Editing a nanobody against ribosomal protein bS6

The target is small ribosomal subunit protein bS6 from Desulfuromonas.

Target sequence: MRTYETIYIVHPEIVGDGYQAIVEKFKGILEGLKANVLKVDEWGTRKLAYPVKKQGRGTYVLMAYEAAADVIAELERRMRINENVIKFQTVLLENGYQETVPAAGETEGAEDVEEEVEDNE

Starting nanobody, numbered sequentially along the chain: QVQLVESVGGLVQPGDSLRLSCAASGPFFRLLNMAWFRQVPGKEREFVSHINHDGSTNYADSVEGRFTISRDSAKRTVYLQMNTLAPEDTAAYYCAAGLPFMRGPYDEDEYDSWGQGTLVTVSS

Here is the predicted structure of the unmutated complex.
């Protein structure tokens, strides 16, 4: 079991109950695959770098969860086939999930220095 | 939203080095693009440096070769190493965070979260 974060972007025309159904769908897919969902954050509709599927905007949803590595492939397969999800990306948290960090000046002793160079899945 | 706290800046001499840090609190640090901006009083904020969530970096022409941005995911911290400081580098420095897939790193409107700023003074 390892900790992952997935961001996905929902088509901006999907609003209200339709949008909430998508958020609940992907959370439910993770739960059905025996993942432990730690947090789901909805960051709202934003401009995109370039049109994706002819959309200049998209609605961002972020999920943090613990899962076996094969869960990621299935989650992303389900996102890829969903016509209302226009983009997604998953990153691995090598040091596990940390919800908050105390105010600057107090150290935790972590020595993880190389993950800035690459995103390990 | 993530909260960002910059380290204490300082007063330095021309040619000196200084390292700023920016501690992030909140979830999803690994997905964030992080940046430094600076503001001279009476001027608009200007881009200094950016590090993408995948580790790629960009620099303003005025600091390229002298400044280095890096991140430490375990400490949830981004750093700005400033070498060969000159009086023109005197400014309030701001840490910023934004979501992936942004239009570009240079526009402050692409960043959702900001630190309170820290003053760096290079004596003239």
């Amino acid at each position: 079991m390892r900790t992952y974060e997935t961001i996905y972007i929902v088509h901006p025309e999907i609003v209200g109950d339709g949008y909430q159904a998508i958020v609940e769908k992907f959370k439910g897919i993770l739960e059905g695959l025996k993942a432990n969902v730690l947090k789901v954050d909805e960051w709202g509709t934003r401009k995109l770098a370039y049109p994706v599927k002819k959309q200049g905007r998209g609605t961002y949803v972020l999920m943090a969860y613990e899962a076996a590595a094969d869960v990621i492939a299935e989650l992303e397969r389900r996102m890829r086939i969903n016509e209302n999800v226009i983009k997604f990306q998953t990153v691995l948290l090598e040091n596990g999930y940390q919800e908050t960090v105390p105010a600057a000046g107090e150290t935790e002793g972590a020595e993880d220095v190389e993950e800035e160079v690459e995103d390990n899945e | 939203q993530v909260q960002l706290v910059e380290s204490v800046g300082g007063l330095v001499q021309p040619g000196d080095s200084l390292r700023l840090s920016c501690a992030a609190s909140g979830p999803f640090f690994r997905l964030l693009n992080m940046a430094w901006f600076r503001q001279v009083p009476g001027k608009e904020r200007e881009f200094v440096s950016h590090i993408n969530h995948d580790g790629s970096t960009n620099y303003a022409d005025s600091v390229e070769g002298r400044f280095t941005i890096s991140r430490d995911s375990a400490k949830r911290t981004v750093y700005l190493q400033m070498n060969t400081l000159a009086p023109e580098d005197t400014a309030a420095y701001y840490c910023a965070a934004g979501l992936p897939f942004m239009r570009g790193p240079y526009d402050e409107d692409e960043y959702d979260s900001w630190g309170q700023g820290t003053l760096v003074t290079v004596s003239s």

Every structure and binding outcome here is a computed prediction, not a laboratory measurement.

Step 1. Q: Is the P100→S version predicted to bind better than the starting nanobody? A: No, it is a poorer binder in the prediction. Proline at this CDR3 position rests against target I7, while the serine version cannot be placed reliably. The ring probably supplies both a nonpolar contact and a restraint on the loop's shape. The starting design remains the current lead.

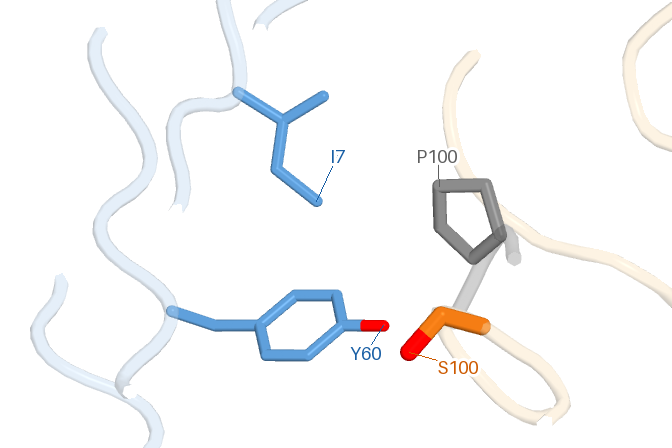
P100→S laid onto the earlier pose near target I7 and Y60, with the old side chain gray, the new one orange and target residues blue. Here and below, any dashes link polar atoms that lie close in one sampled model; only those that persist from model to model count as bonds in the text.

Step 2. Q: Does F101→W hurt or help predicted binding? A: It helps. In CDR3, phenylalanine lies against target I7, I9, K87 and Q89. Tryptophan keeps these partners, reaches target Y60 and forms a backbone hydrogen bond with target A49. The pose shifts: binder R103 leaves target A49 to pair backbones with target K47, and binder D112 meets target W43. The larger ring may seat the whole loop better. The edit is kept.

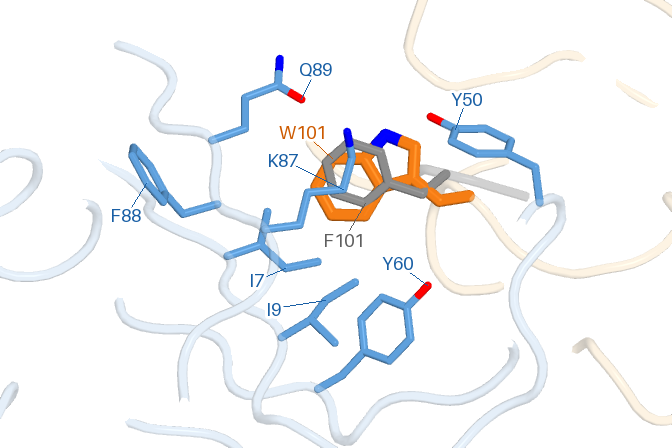
F101→W among target I7, I9, Y60, K87 and Q89.

Step 3. Q: Is P100→G bad news for modelled binding? A: Yes, very bad, and it is dropped. Proline touches target I7 and its backbone hydrogen-bonds to target Y60, but glycine yields no dependable pose. Like serine, it removes the ring and probably loosens CDR3.

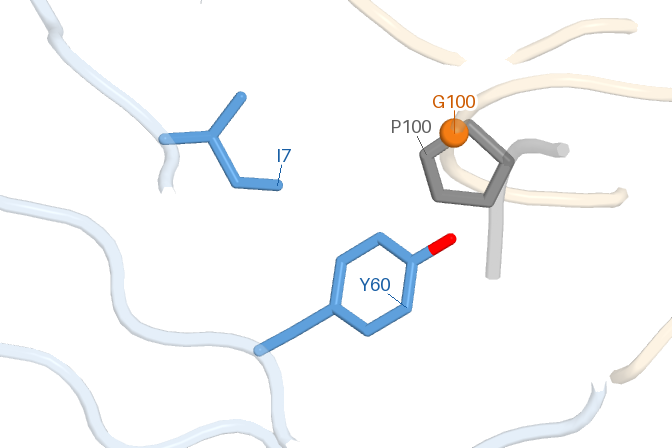
P100→G beside target I7 and Y60.

Step 4. Q: Is G26→F + F28→R expected to outperform the current lead? A: No, it fares far worse and is discarded. In CDR1, G26 has no lasting contact, whereas F28 nestles among target E5, D41, L62, M63 and A64. The variant's placement is uncertain. Charged arginine may suit that partly nonpolar site badly, though the added bulk at position 26 could also matter.

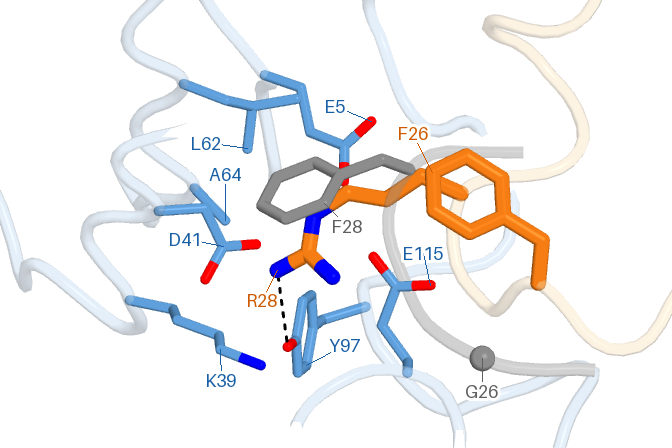
G26→F + F28→R with target E5, K39, D41, L62, A64 and Y97.

Step 5. Q: Does M102→A help or hurt computed binding? A: It helps. This CDR3 methionine only grazes target K47, L48, A49 and Y60. With alanine, the backbone hydrogen-bonds to target Y60, although binder W101 loses touch with that residue. Binder S25 also gains contact with target V101. A small side chain plausibly lets the backbone settle closer. Alanine joins the current lead.

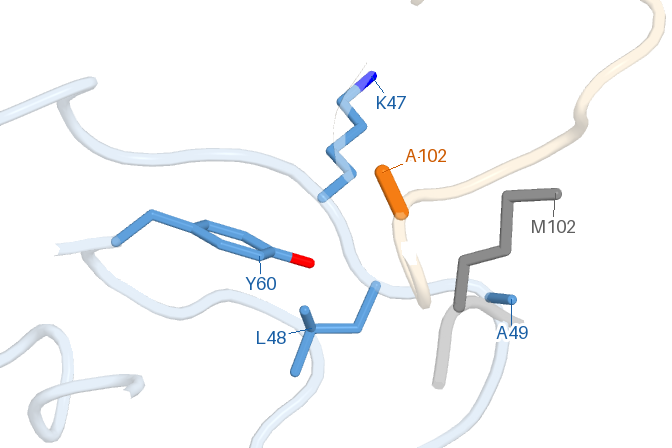
M102→A next to target K47, L48, A49 and Y60.

Step 6. Q: Does L99→W spell trouble for predicted binding? A: Yes, serious trouble. Leucine in CDR3 fits against target W43, R46, Y60 and L62, and with tryptophan no trustworthy pose emerges. The double ring is probably too bulky for this site, so leucine stays.

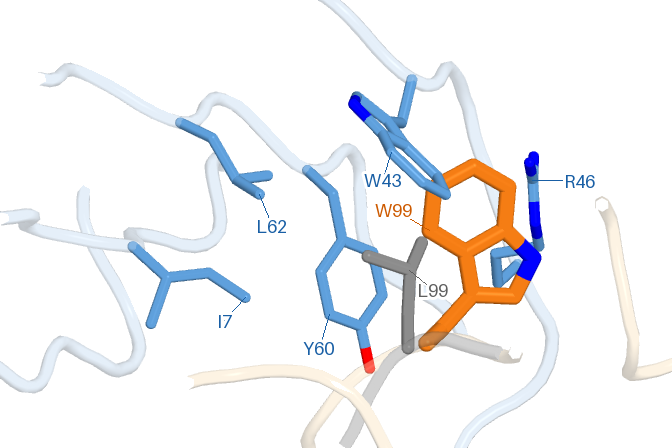
L99→W laid onto the earlier pose, with target W43, R46, Y60 and L62.

Step 7. Q: Does L99→Y make a better predicted binder than the current lead? A: No, a far poorer one. Tyrosine holds on to target W43 and R46 but loses Y60 and L62. As the pose shifts, binder F28 leaves target K39, binder L31 leaves target L62, and binder A102 loses its bond to target Y60. An aromatic ring again seems to fit less well than compact leucine, which is retained.

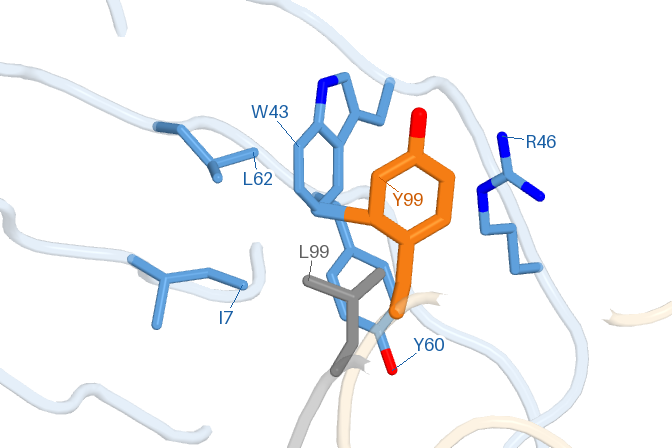
L99→Y among target W43, R46, Y60 and L62.

Step 8. Q: Does P27→L + H53→N hurt or help modelled binding? A: It helps, and both edits carry forward. Position 27 in CDR1 still touches target K39 and Y97, and position 53 in CDR2 still hydrogen-bonds to target Q89. The pose moves, bringing binder W101 against target F88, while binder S25 and G26 lose their contacts with target E99 to V101. These contacts do not clearly explain the gain, and neither edit can be credited alone.

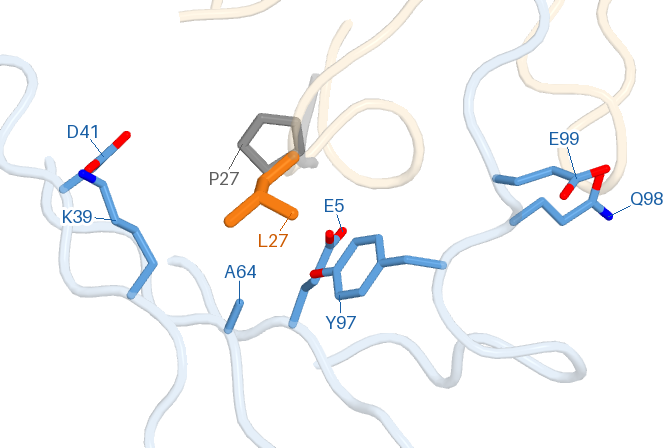
P27→L near target K39, Y97, Q98 and E99.

Step 9. Q: Is L31→Y + N53→R bad news for expected binding? A: Yes, very bad, and neither is kept. L31 in CDR1 sits on target E5, I7, L62 and V91, and binder N53 bonds to target Q89. The variant finds no convincing pose. Both replacements are larger and could crowd the target's strands, but their effects cannot be separated.

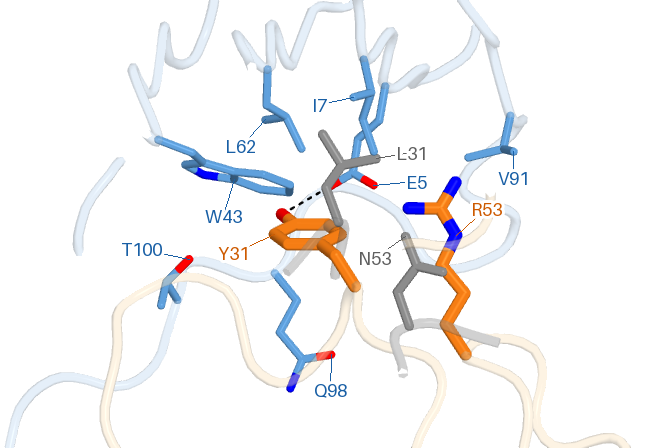
L31→Y + N53→R with target E5, I7, L62 and V91.

Step 10. Q: Is L27→P + R30→S predicted to improve on the current lead? A: No, it does worse and is set aside. The restored proline touches target K39 but misses Y97. Arginine in CDR1 lies along target V91 and L93, which serine merely brushes, along with E5. Binder W101 regains target Y60. Arginine's long nonpolar stem may be useful here, although the reversal at position 27 could also explain the decline.

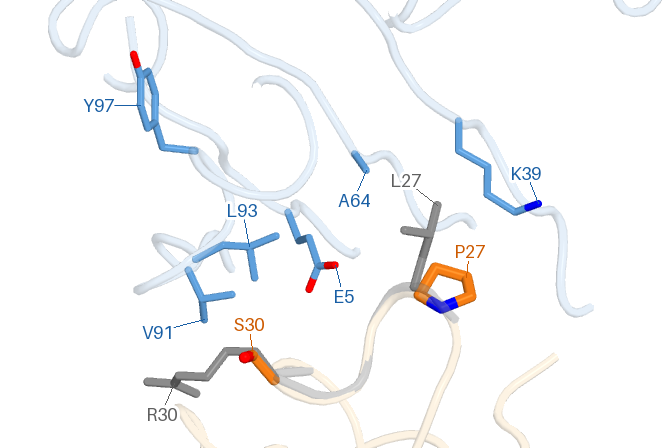
L27→P + R30→S near target K39, V91, L93 and Y97.

Step 11. Q: Does F28→W help or hurt predicted binding? A: Neither, so phenylalanine stays. Tryptophan preserves this CDR1 position's contacts, including the backbone hydrogen bond to target E5, and adds contact with target W43 and a hydrogen bond to target D41. The site appears to accept either aromatic, and the extra contacts bring no evident benefit.

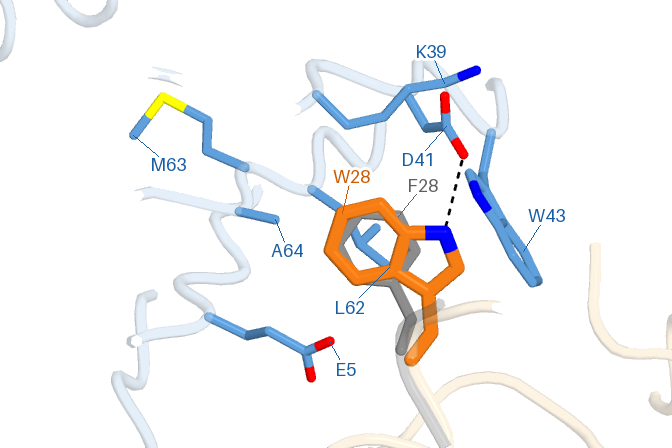
F28→W among target E5, D41, W43, L62 and A64.

Step 12. Q: Is F29→G + A102→H a setback for computed binding? A: Yes, a large one, and the pair is dropped. Position 29 in CDR1 only skims target E5 either way. Histidine in CDR3 meets target R46 but forfeits alanine's backbone bond to target Y60. Binder R30 gains a bond to the backbone of target L92, and binder W101 touches target Y60. Histidine may be too large, or glycine may deprive CDR1 of internal support.

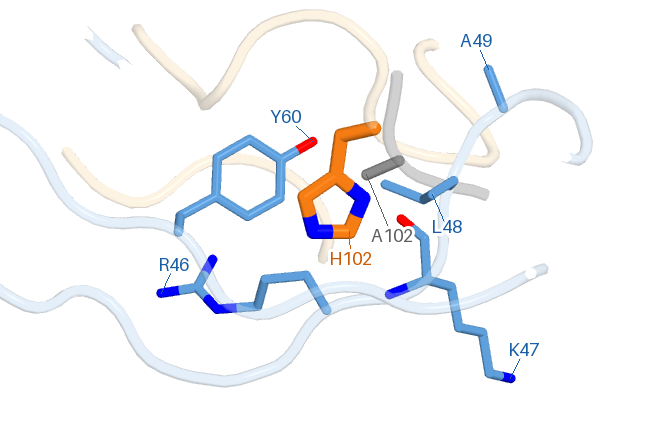
A102→H beside target R46, K47, L48, A49 and Y60.

Step 13. Q: Is the W101→P + D112→G version modelled to bind better than the current lead? A: No, far worse, and it is rejected. In CDR3, W101 covers target I7, I9, K87, F88 and Q89 and pairs backbones with A49, while binder D112 touches target W43 and forms a salt bridge with target R46. The variant has no reliable placement. Proline lacks both the broad ring and a backbone NH, and glycine lacks the charge, so either could contribute.

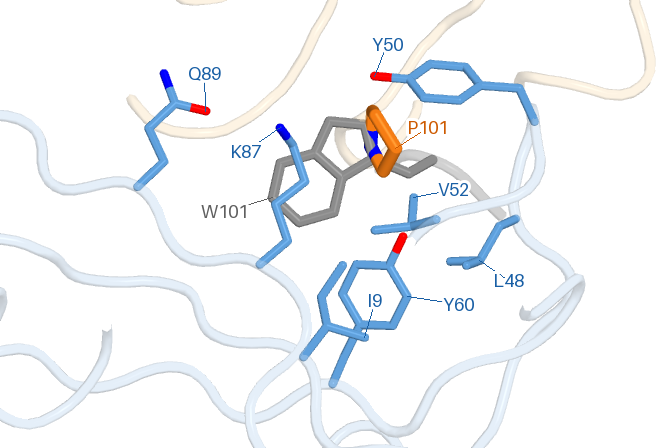
W101→P with target I9, Y60, K87 and Q89.

Step 14. Q: Does R103→Y + D112→N hurt or help expected binding? A: Neither, and the current lead stands. In CDR3, tyrosine keeps arginine's contact and backbone bond with target K47 and adds L48. Asparagine still touches target W43 but gives up the salt bridge to R46. Binder W101 loses target F88, and binder A102 its bond to target Y60. The charges seem dispensable as a pair, though gains and losses may cancel.

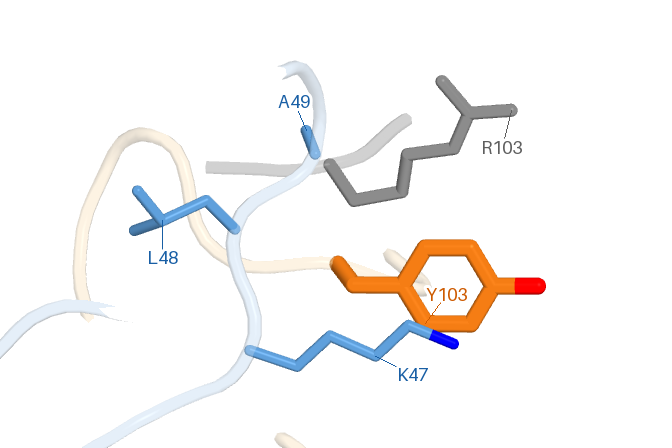
R103→Y alongside target K47, L48 and A49.

Step 15. Q: Is R30→H + L99→S bad news for predicted binding? A: Yes, very bad, and neither carries forward. Histidine in CDR1 keeps target L93 but loses V91. Serine in CDR3 still touches target W43 and Y60 and hydrogen-bonds to R46, but misses L62. Binder L31, A102 and D112 lose their links to target L62, Y60 and W43, respectively. Serine probably underfills leucine's site, though histidine may share the blame.

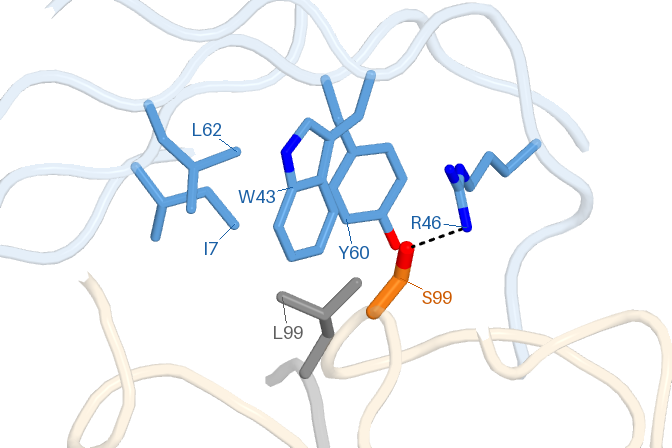
L99→S among target W43, R46, Y60 and L62.

The best design overall carries P27→L + H53→N + F101→W + M102→A. It has a confidently modelled interface and is predicted to bind far better than the start.

Final sequence: QVQLVESVGGLVQPGDSLRLSCAASGLFFRLLNMAWFRQVPGKEREFVSHINNDGSTNYADSVEGRFTISRDSAKRTVYLQMNTLAPEDTAAYYCAAGLPWARGPYDEDEYDSWGQGTLVTVSS

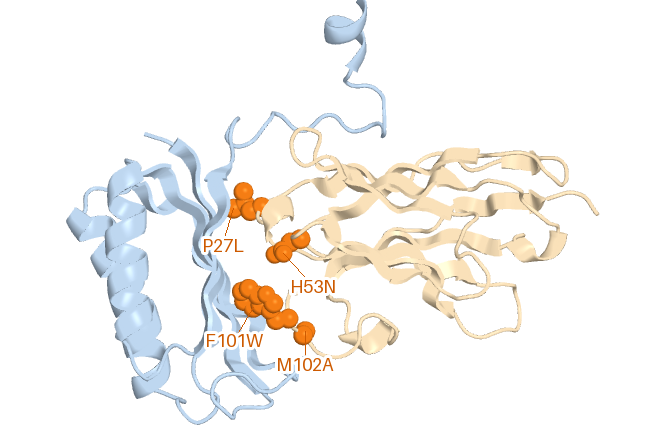
The final complex, with the target pale blue, the binder pale orange and the side chains that differ from the start as orange spheres.

The predictions favor a binder that covers the target's strands with well-fitted nonpolar side chains. In CDR3, that means leucine at 99 against target W43, Y60 and L62, proline at 100 on target I7, tryptophan at 101 over target I7, I9 and K87 to Q89, and small alanine at 102. In CDR1, they favor phenylalanine or tryptophan at 28. Paired edits suggest, less firmly, leucines at 27 and 31, arginine at 30, phenylalanine at 29 and a compact hydrogen-bonding residue at 53 in CDR2. Binder positions 103 and 112 tolerate some change. The predictions argue against serine or glycine at 100 and large aromatics at 99 and, from paired edits only, against arginine at 28, serine at 99, proline at 101 and histidine at 102.